The target is a YCII-related domain-containing protein.

Target sequence: MIHHTMIVAFDHPIPASELDQYLKEFEELAQGFDPVESVTTRPHIRVPGDDHAPVAVASAVLQLRVRDLDALNATFTMPGAADLIKRWQSRHPYKAVWVNHEPLE

Starting nanobody: QVQLQESGGGLVQAGGSLRLSCAASERSISNLIVGWYRQAPGKEREFVATITSDGNTYYADSVKGRFTISRDNAKNTVYLQMNSLKPEDTAVYYCAAAEIDGYLLTQYWGQGTQVTVSS

Every structure and verdict here reflects how a computer model sees the interface, and none comes from an experiment.

What does V34I do in the nanobody's CDR1 (numbering sequentially along each chain)?

Result: It is predicted to be deleterious. V34 only grazes target T77, and with isoleucine the nanobody has no reliably modelled position on the target. So faint a contact does not explain the cost of one extra carbon. The starting design remains the current lead.

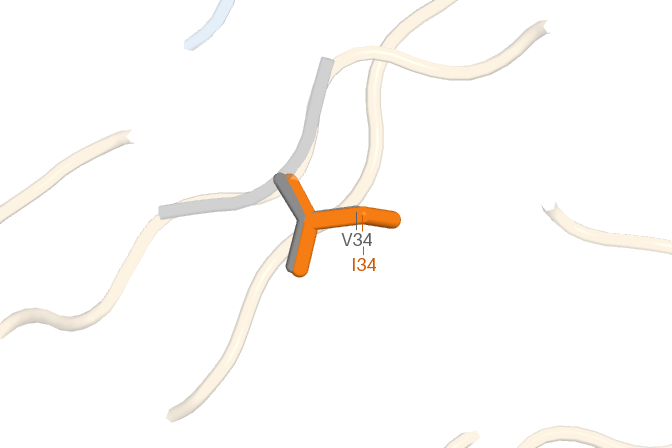
V34I, with the old side chain gray and the new one orange; target residues, blue in close-ups, are too distant to appear here. Only one of the repeated predictions is pictured each time, with dashes for its possible hydrogen bonds; a bond that most other predictions lack is treated as absent in the text.

How does I33L/Y58S, spanning CDR1 and CDR2, fare?

Result: The pair is predicted to be strongly deleterious. In the current lead, I33 rests against target N73, F76 and T77, while Y58 covers target P35, D70 and A71. The mutant cannot be placed with confidence. Leucine branches differently and serine lacks the ring, so either could loosen the fit.

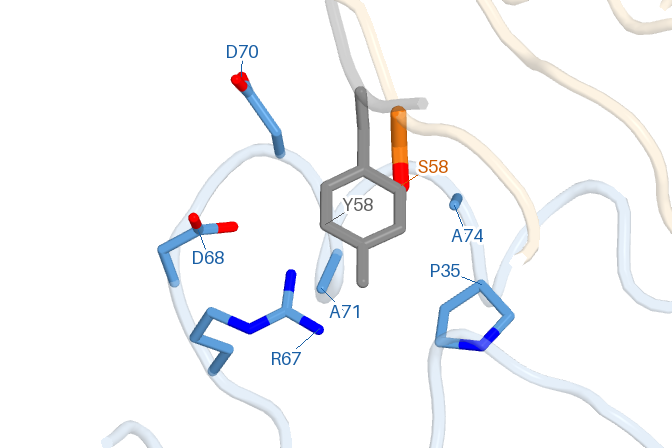
Y58S beside target P35, D70 and A71.

What about A96S/L105Y in CDR3?

Result: This mutant is predicted to be strongly deleterious. A96 just brushes target T77, whereas L105 nestles against A81, A82 and I85 on a target helix. No clear binding mode emerges afterward. Tyrosine may suit that nonpolar patch poorly, though the serine could share the blame.

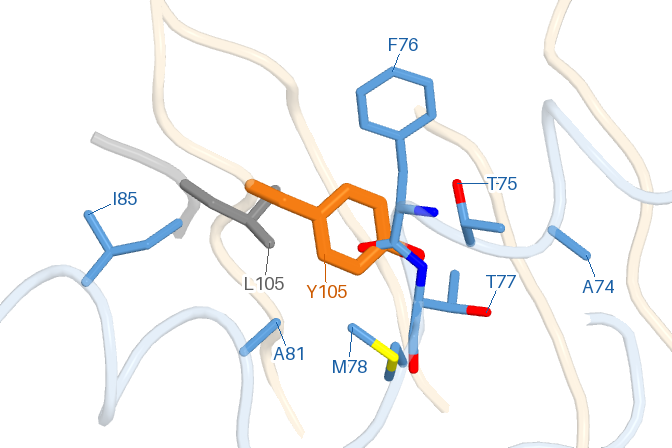
L105Y overlaid on the earlier pose, near target F76, M78, A81 and I85.

What happens with T50R in CDR2?

Result: The prediction is strongly deleterious. T50 sits against target A74, and the arginine mutant has no dependable pose. A long, charged side chain probably fits badly opposite alanine's methyl group.

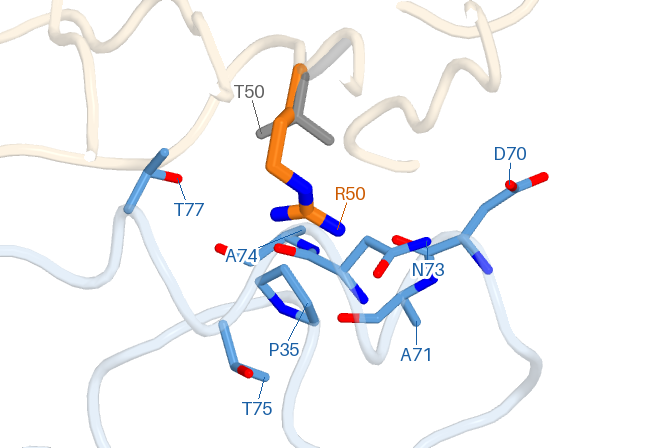
T50R overlaid on the earlier pose, among target D70, N73, A74 and T77.

Where does T52S/L104E/T106S take the design?

Result: The trio is predicted to be beneficial and becomes the current lead. In CDR2, losing a methyl group at position 52 lightens the contact with target N73. In CDR3, L104 skims target I85 and Q89 and T106 skims target A82, while their more polar replacements make no lasting contact. These losses do not explain the gain, and no single mutation can be credited.

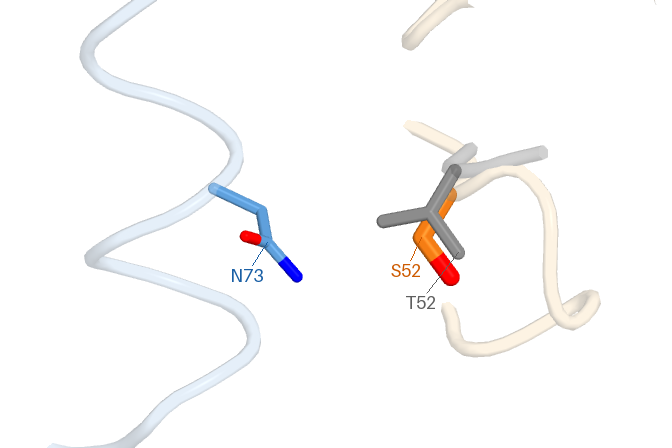
T52S next to target N73.

How do two CDR3 tryptophans, L105W/Q107W, play out?

Result: They are predicted to be strongly deleterious. L105 covers the target's A81, A82 and I85 patch, and Q107 hydrogen-bonds to the backbone of target F76, M78 and A82. The mutant's placement is uncertain. Tryptophan cannot reproduce glutamine's amide, and two large rings may crowd the site.

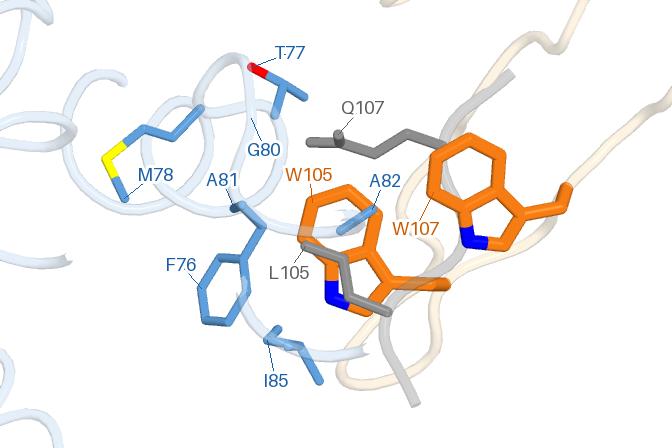
L105W/Q107W with target F76, M78, A81, A82 and I85.

What does Y58N do in CDR2?

Result: It is predicted to be deleterious. Tyrosine spans target P35, D70 and A71, but the shorter asparagine reaches only D70. In this background, the lost ring surface seems to go uncompensated.

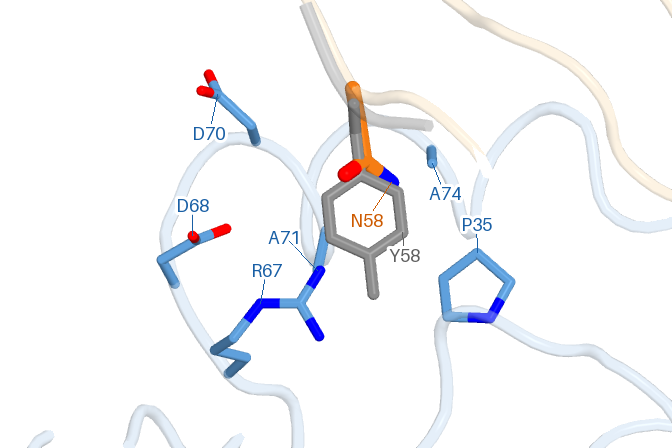
Y58N near target P35, D70 and A71.

And L105D in CDR3?

Result: Aspartate here is predicted to be strongly deleterious. Leucine's snug contact with target A81, A82 and I85 gives way to an unresolved binding mode. A likely reason is that this greasy patch offers nothing to repay stripping water from a charged group.

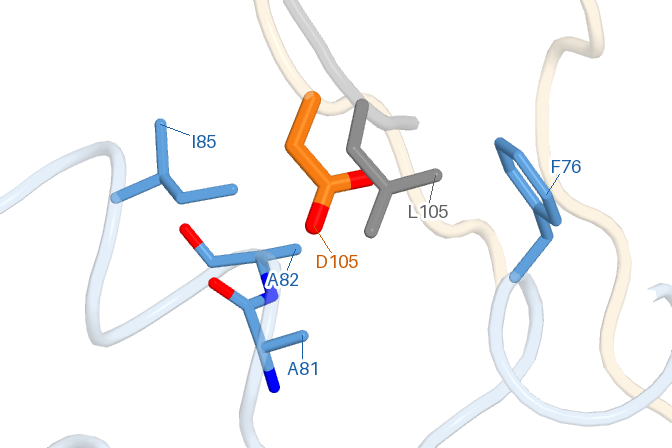
L105D facing target F76, A81, A82 and I85.

What comes of L32F in CDR1?

Result: The mutation is predicted to be beneficial and joins the current lead. Neither leucine nor phenylalanine holds a consistent contact with the target, so the interface offers no direct explanation. The ring might help shape the loop that carries I33, but that is conjecture.

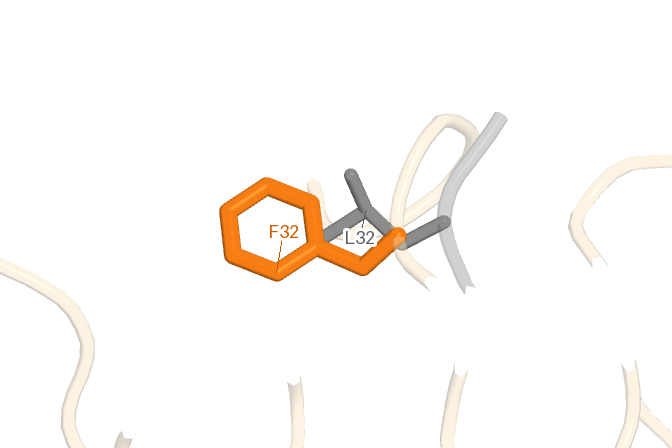
L32F, with no target residue near enough to draw.

How does T50N/L105E, in CDR2 and CDR3, compare?

Result: The combination is predicted to be strongly deleterious. T50 meets target A74 and L105 meets target A81, A82 and I85, all nonpolar partners. The mutant yields no trustworthy complex, plausibly because both replacements bring more polar groups to those surfaces.

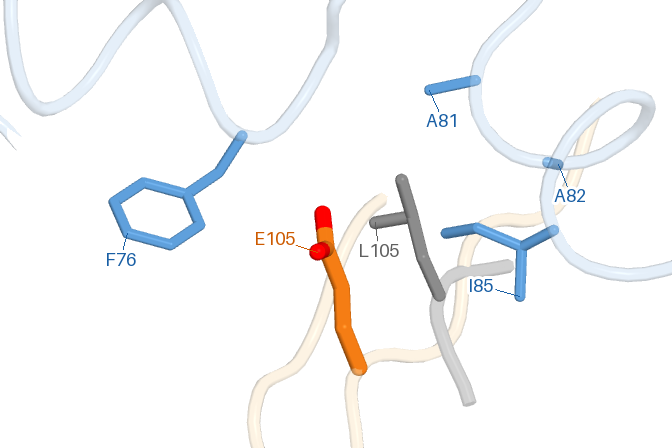
L105E with target F76, A81, A82 and I85.

What is the effect of I33L/G35I/T50I across CDR1 and CDR2?

Result: It is predicted to be deleterious. Of I33's target partners N73, F76 and T77, leucine keeps only F76. I35 presses on target T77, which glycine hardly reaches, and position 50 trades target A74 for N73.

The nanobody shifts, perhaps pushed by the added bulk. Its framework Y37 loses target F33, P79 and the hydrogen bond to the T77 backbone. Binder F47 picks up target D70 and N73, but binder E44 lands near the like-charged target D34.

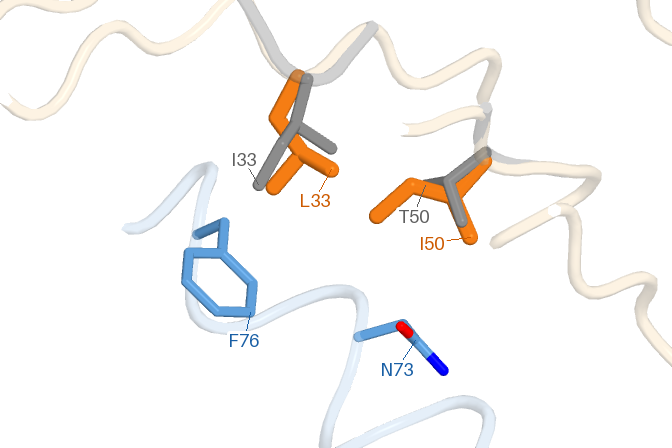
I33L/T50I with target N73 and F76, the old binder overlaid on the new pose.

What about T57R in CDR2 together with A98V in CDR3?

Result: T57R/A98V is predicted to be strongly deleterious. Position 57 grazes target D70 either way. A98 lies against target F76 and T77, while valine keeps only T77. Elsewhere, binder I33, Y37 and F47 lose packing with target N73, T77 and A74, respectively, and binder S52, T50 and Y58 take up those partners. Valine may wedge the central contacts apart, although it is not tested alone.

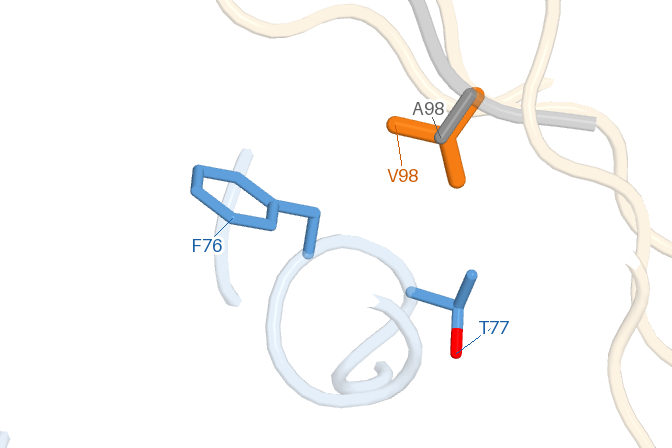
A98V against target F76 and T77.

How does Y58P/I100F/Q107L, in CDR2 and CDR3, turn out?

Result: The prediction is strongly deleterious. Y58 lies across target P35, D70 and A71, I100 leans on target F76, and Q107 bonds to the target backbone. No convincing arrangement replaces these contacts. Leucine's side chain cannot hydrogen-bond, proline constrains the backbone and phenylalanine needs more room, so any could contribute.

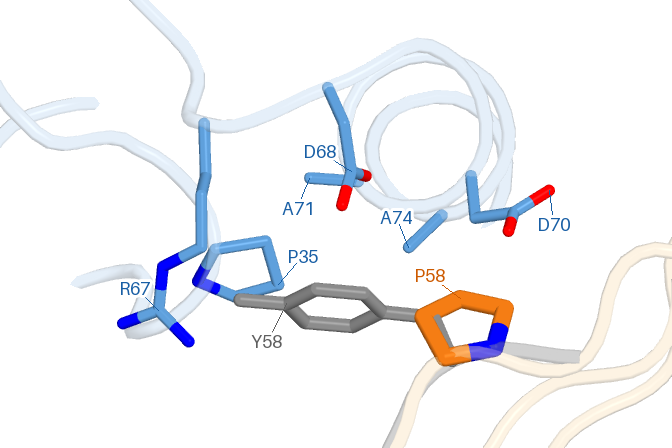
Y58P overlaid on the earlier pose, near target P35, D70 and A71.

What does N56G/Y58N do in CDR2?

Result: The pair is predicted to be beneficial and is carried into the current lead. Position 56 still just brushes target D70. N58 keeps target D70 and A71 but gives up P35, binder S52 closes in on target N73, and binder D61 loses its salt bridge to target R67.

Since Y58N alone is predicted to be deleterious in an earlier lead, context appears to matter. Glycine may let the loop settle differently, though L32F is also present now.

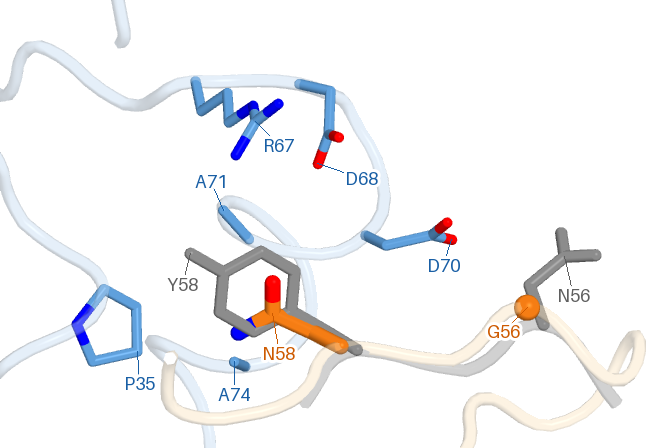
N56G/Y58N with target P35, R67, D70 and A71.

And I33T/G56A, in CDR1 and CDR2?

Result: This mutant is predicted to be strongly deleterious. I33 engages target N73, F76 and T77, G56 skirts target D70, and the altered nanobody cannot be reliably positioned. Threonine offers less nonpolar surface and alanine allows less backbone freedom, and either might be responsible.

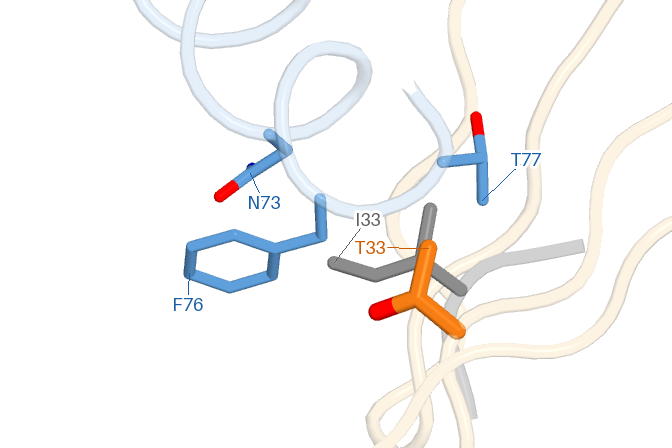
I33T beside target N73, F76 and T77.

What happens with I33L/T57V/L105F, one mutation in each CDR?

Result: Together they are predicted to be strongly deleterious. T57 scarcely meets target D70, but I33 contacts target N73, F76 and T77, and L105 now reaches target F76 as well as A81, A82 and I85. The mutant's pose is uncertain. All the replacements are hydrophobic, which suggests that shape matters too.

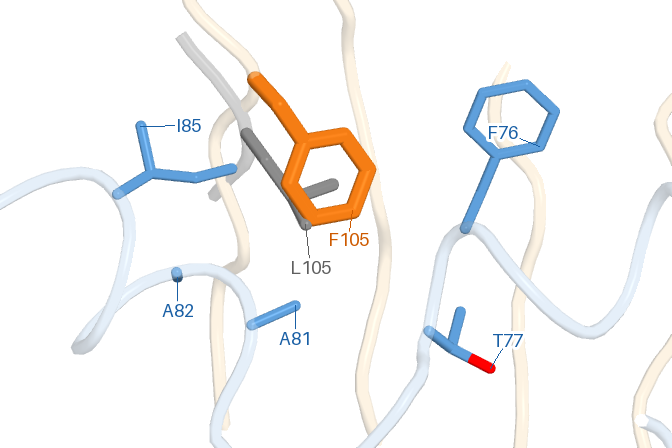
L105F among target F76, A81, A82 and I85.

How does T50F fare in CDR2?

Result: Phenylalanine is predicted to be strongly deleterious. Threonine tucks against target A74, while the ring leaves the complex without a credible arrangement. Taken with T50R, this points to limited room, whether the newcomer is charged or nonpolar.

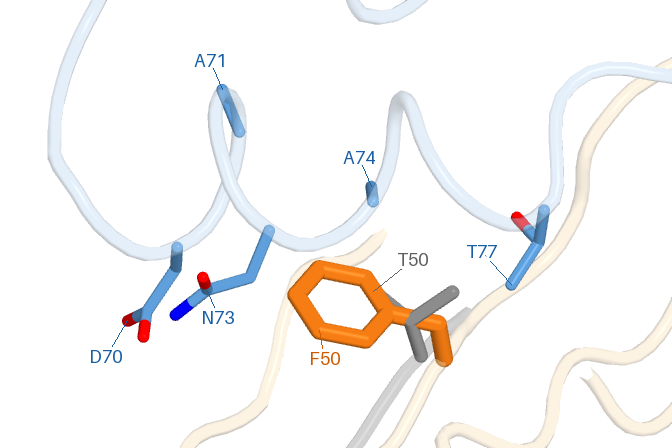
T50F near target N73, A74 and T77.

What does S52M do in the same loop?

Result: It is predicted to be strongly deleterious. S52 sits close against target N73, and no well-defined binding mode survives the change. Serine and threonine both fit here, so methionine is probably too long.

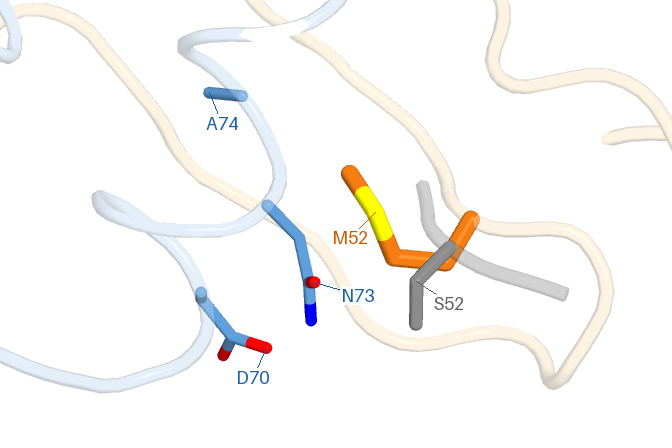
S52M with target D70, N73 and A74.

The best design overall carries L32F/T52S/N56G/Y58N/L104E/T106S. Together these mutations are predicted to be strongly beneficial relative to the start, and the interface is modelled with confidence.

Final nanobody: QVQLQESGGGLVQAGGSLRLSCAASERSISNFIVGWYRQAPGKEREFVATISSDGGTNYADSVKGRFTISRDNAKNTVYLQMNSLKPEDTAVYYCAAAEIDGYELSQYWGQGTQVTVSS

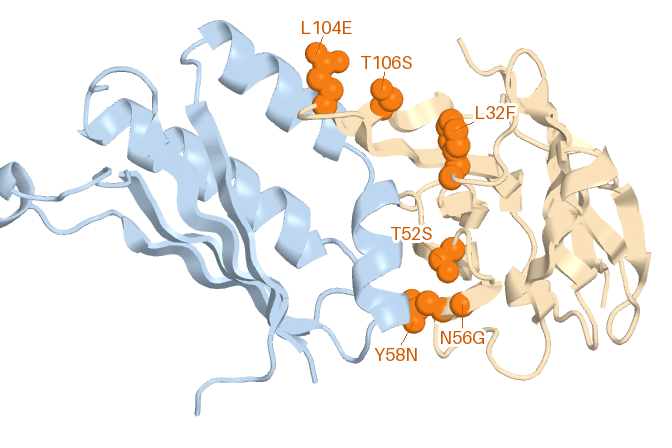
The final complex, with the target pale blue, the binder pale orange and side chains that differ from the start as orange spheres.

The predictions favor a binder that fits closely around target F76 and T77 and the flanking helices. That means isoleucine at binder positions 33 and 100, a small alanine at 98, and leucine at 105 for the nonpolar patch at target A81, A82 and I85. Binder Y37 and Q107 supply hydrogen bonds to the target backbone, while the framework rings of Y37, F47 and W109 cover target loop residues F33, P35 and P79. Several of these preferences rest on combined mutations, and the framework's role on modelled contacts alone.

In CDR2, the predictions favor compact residues: threonine at 50, serine at 52, and glycine at 56 paired with asparagine at 58. They also favor F32, despite its lack of direct contact. They argue against bulky side chains at 50 or 52, an acidic or aromatic residue at 105, and combinations that replace I33, A98 or Q107.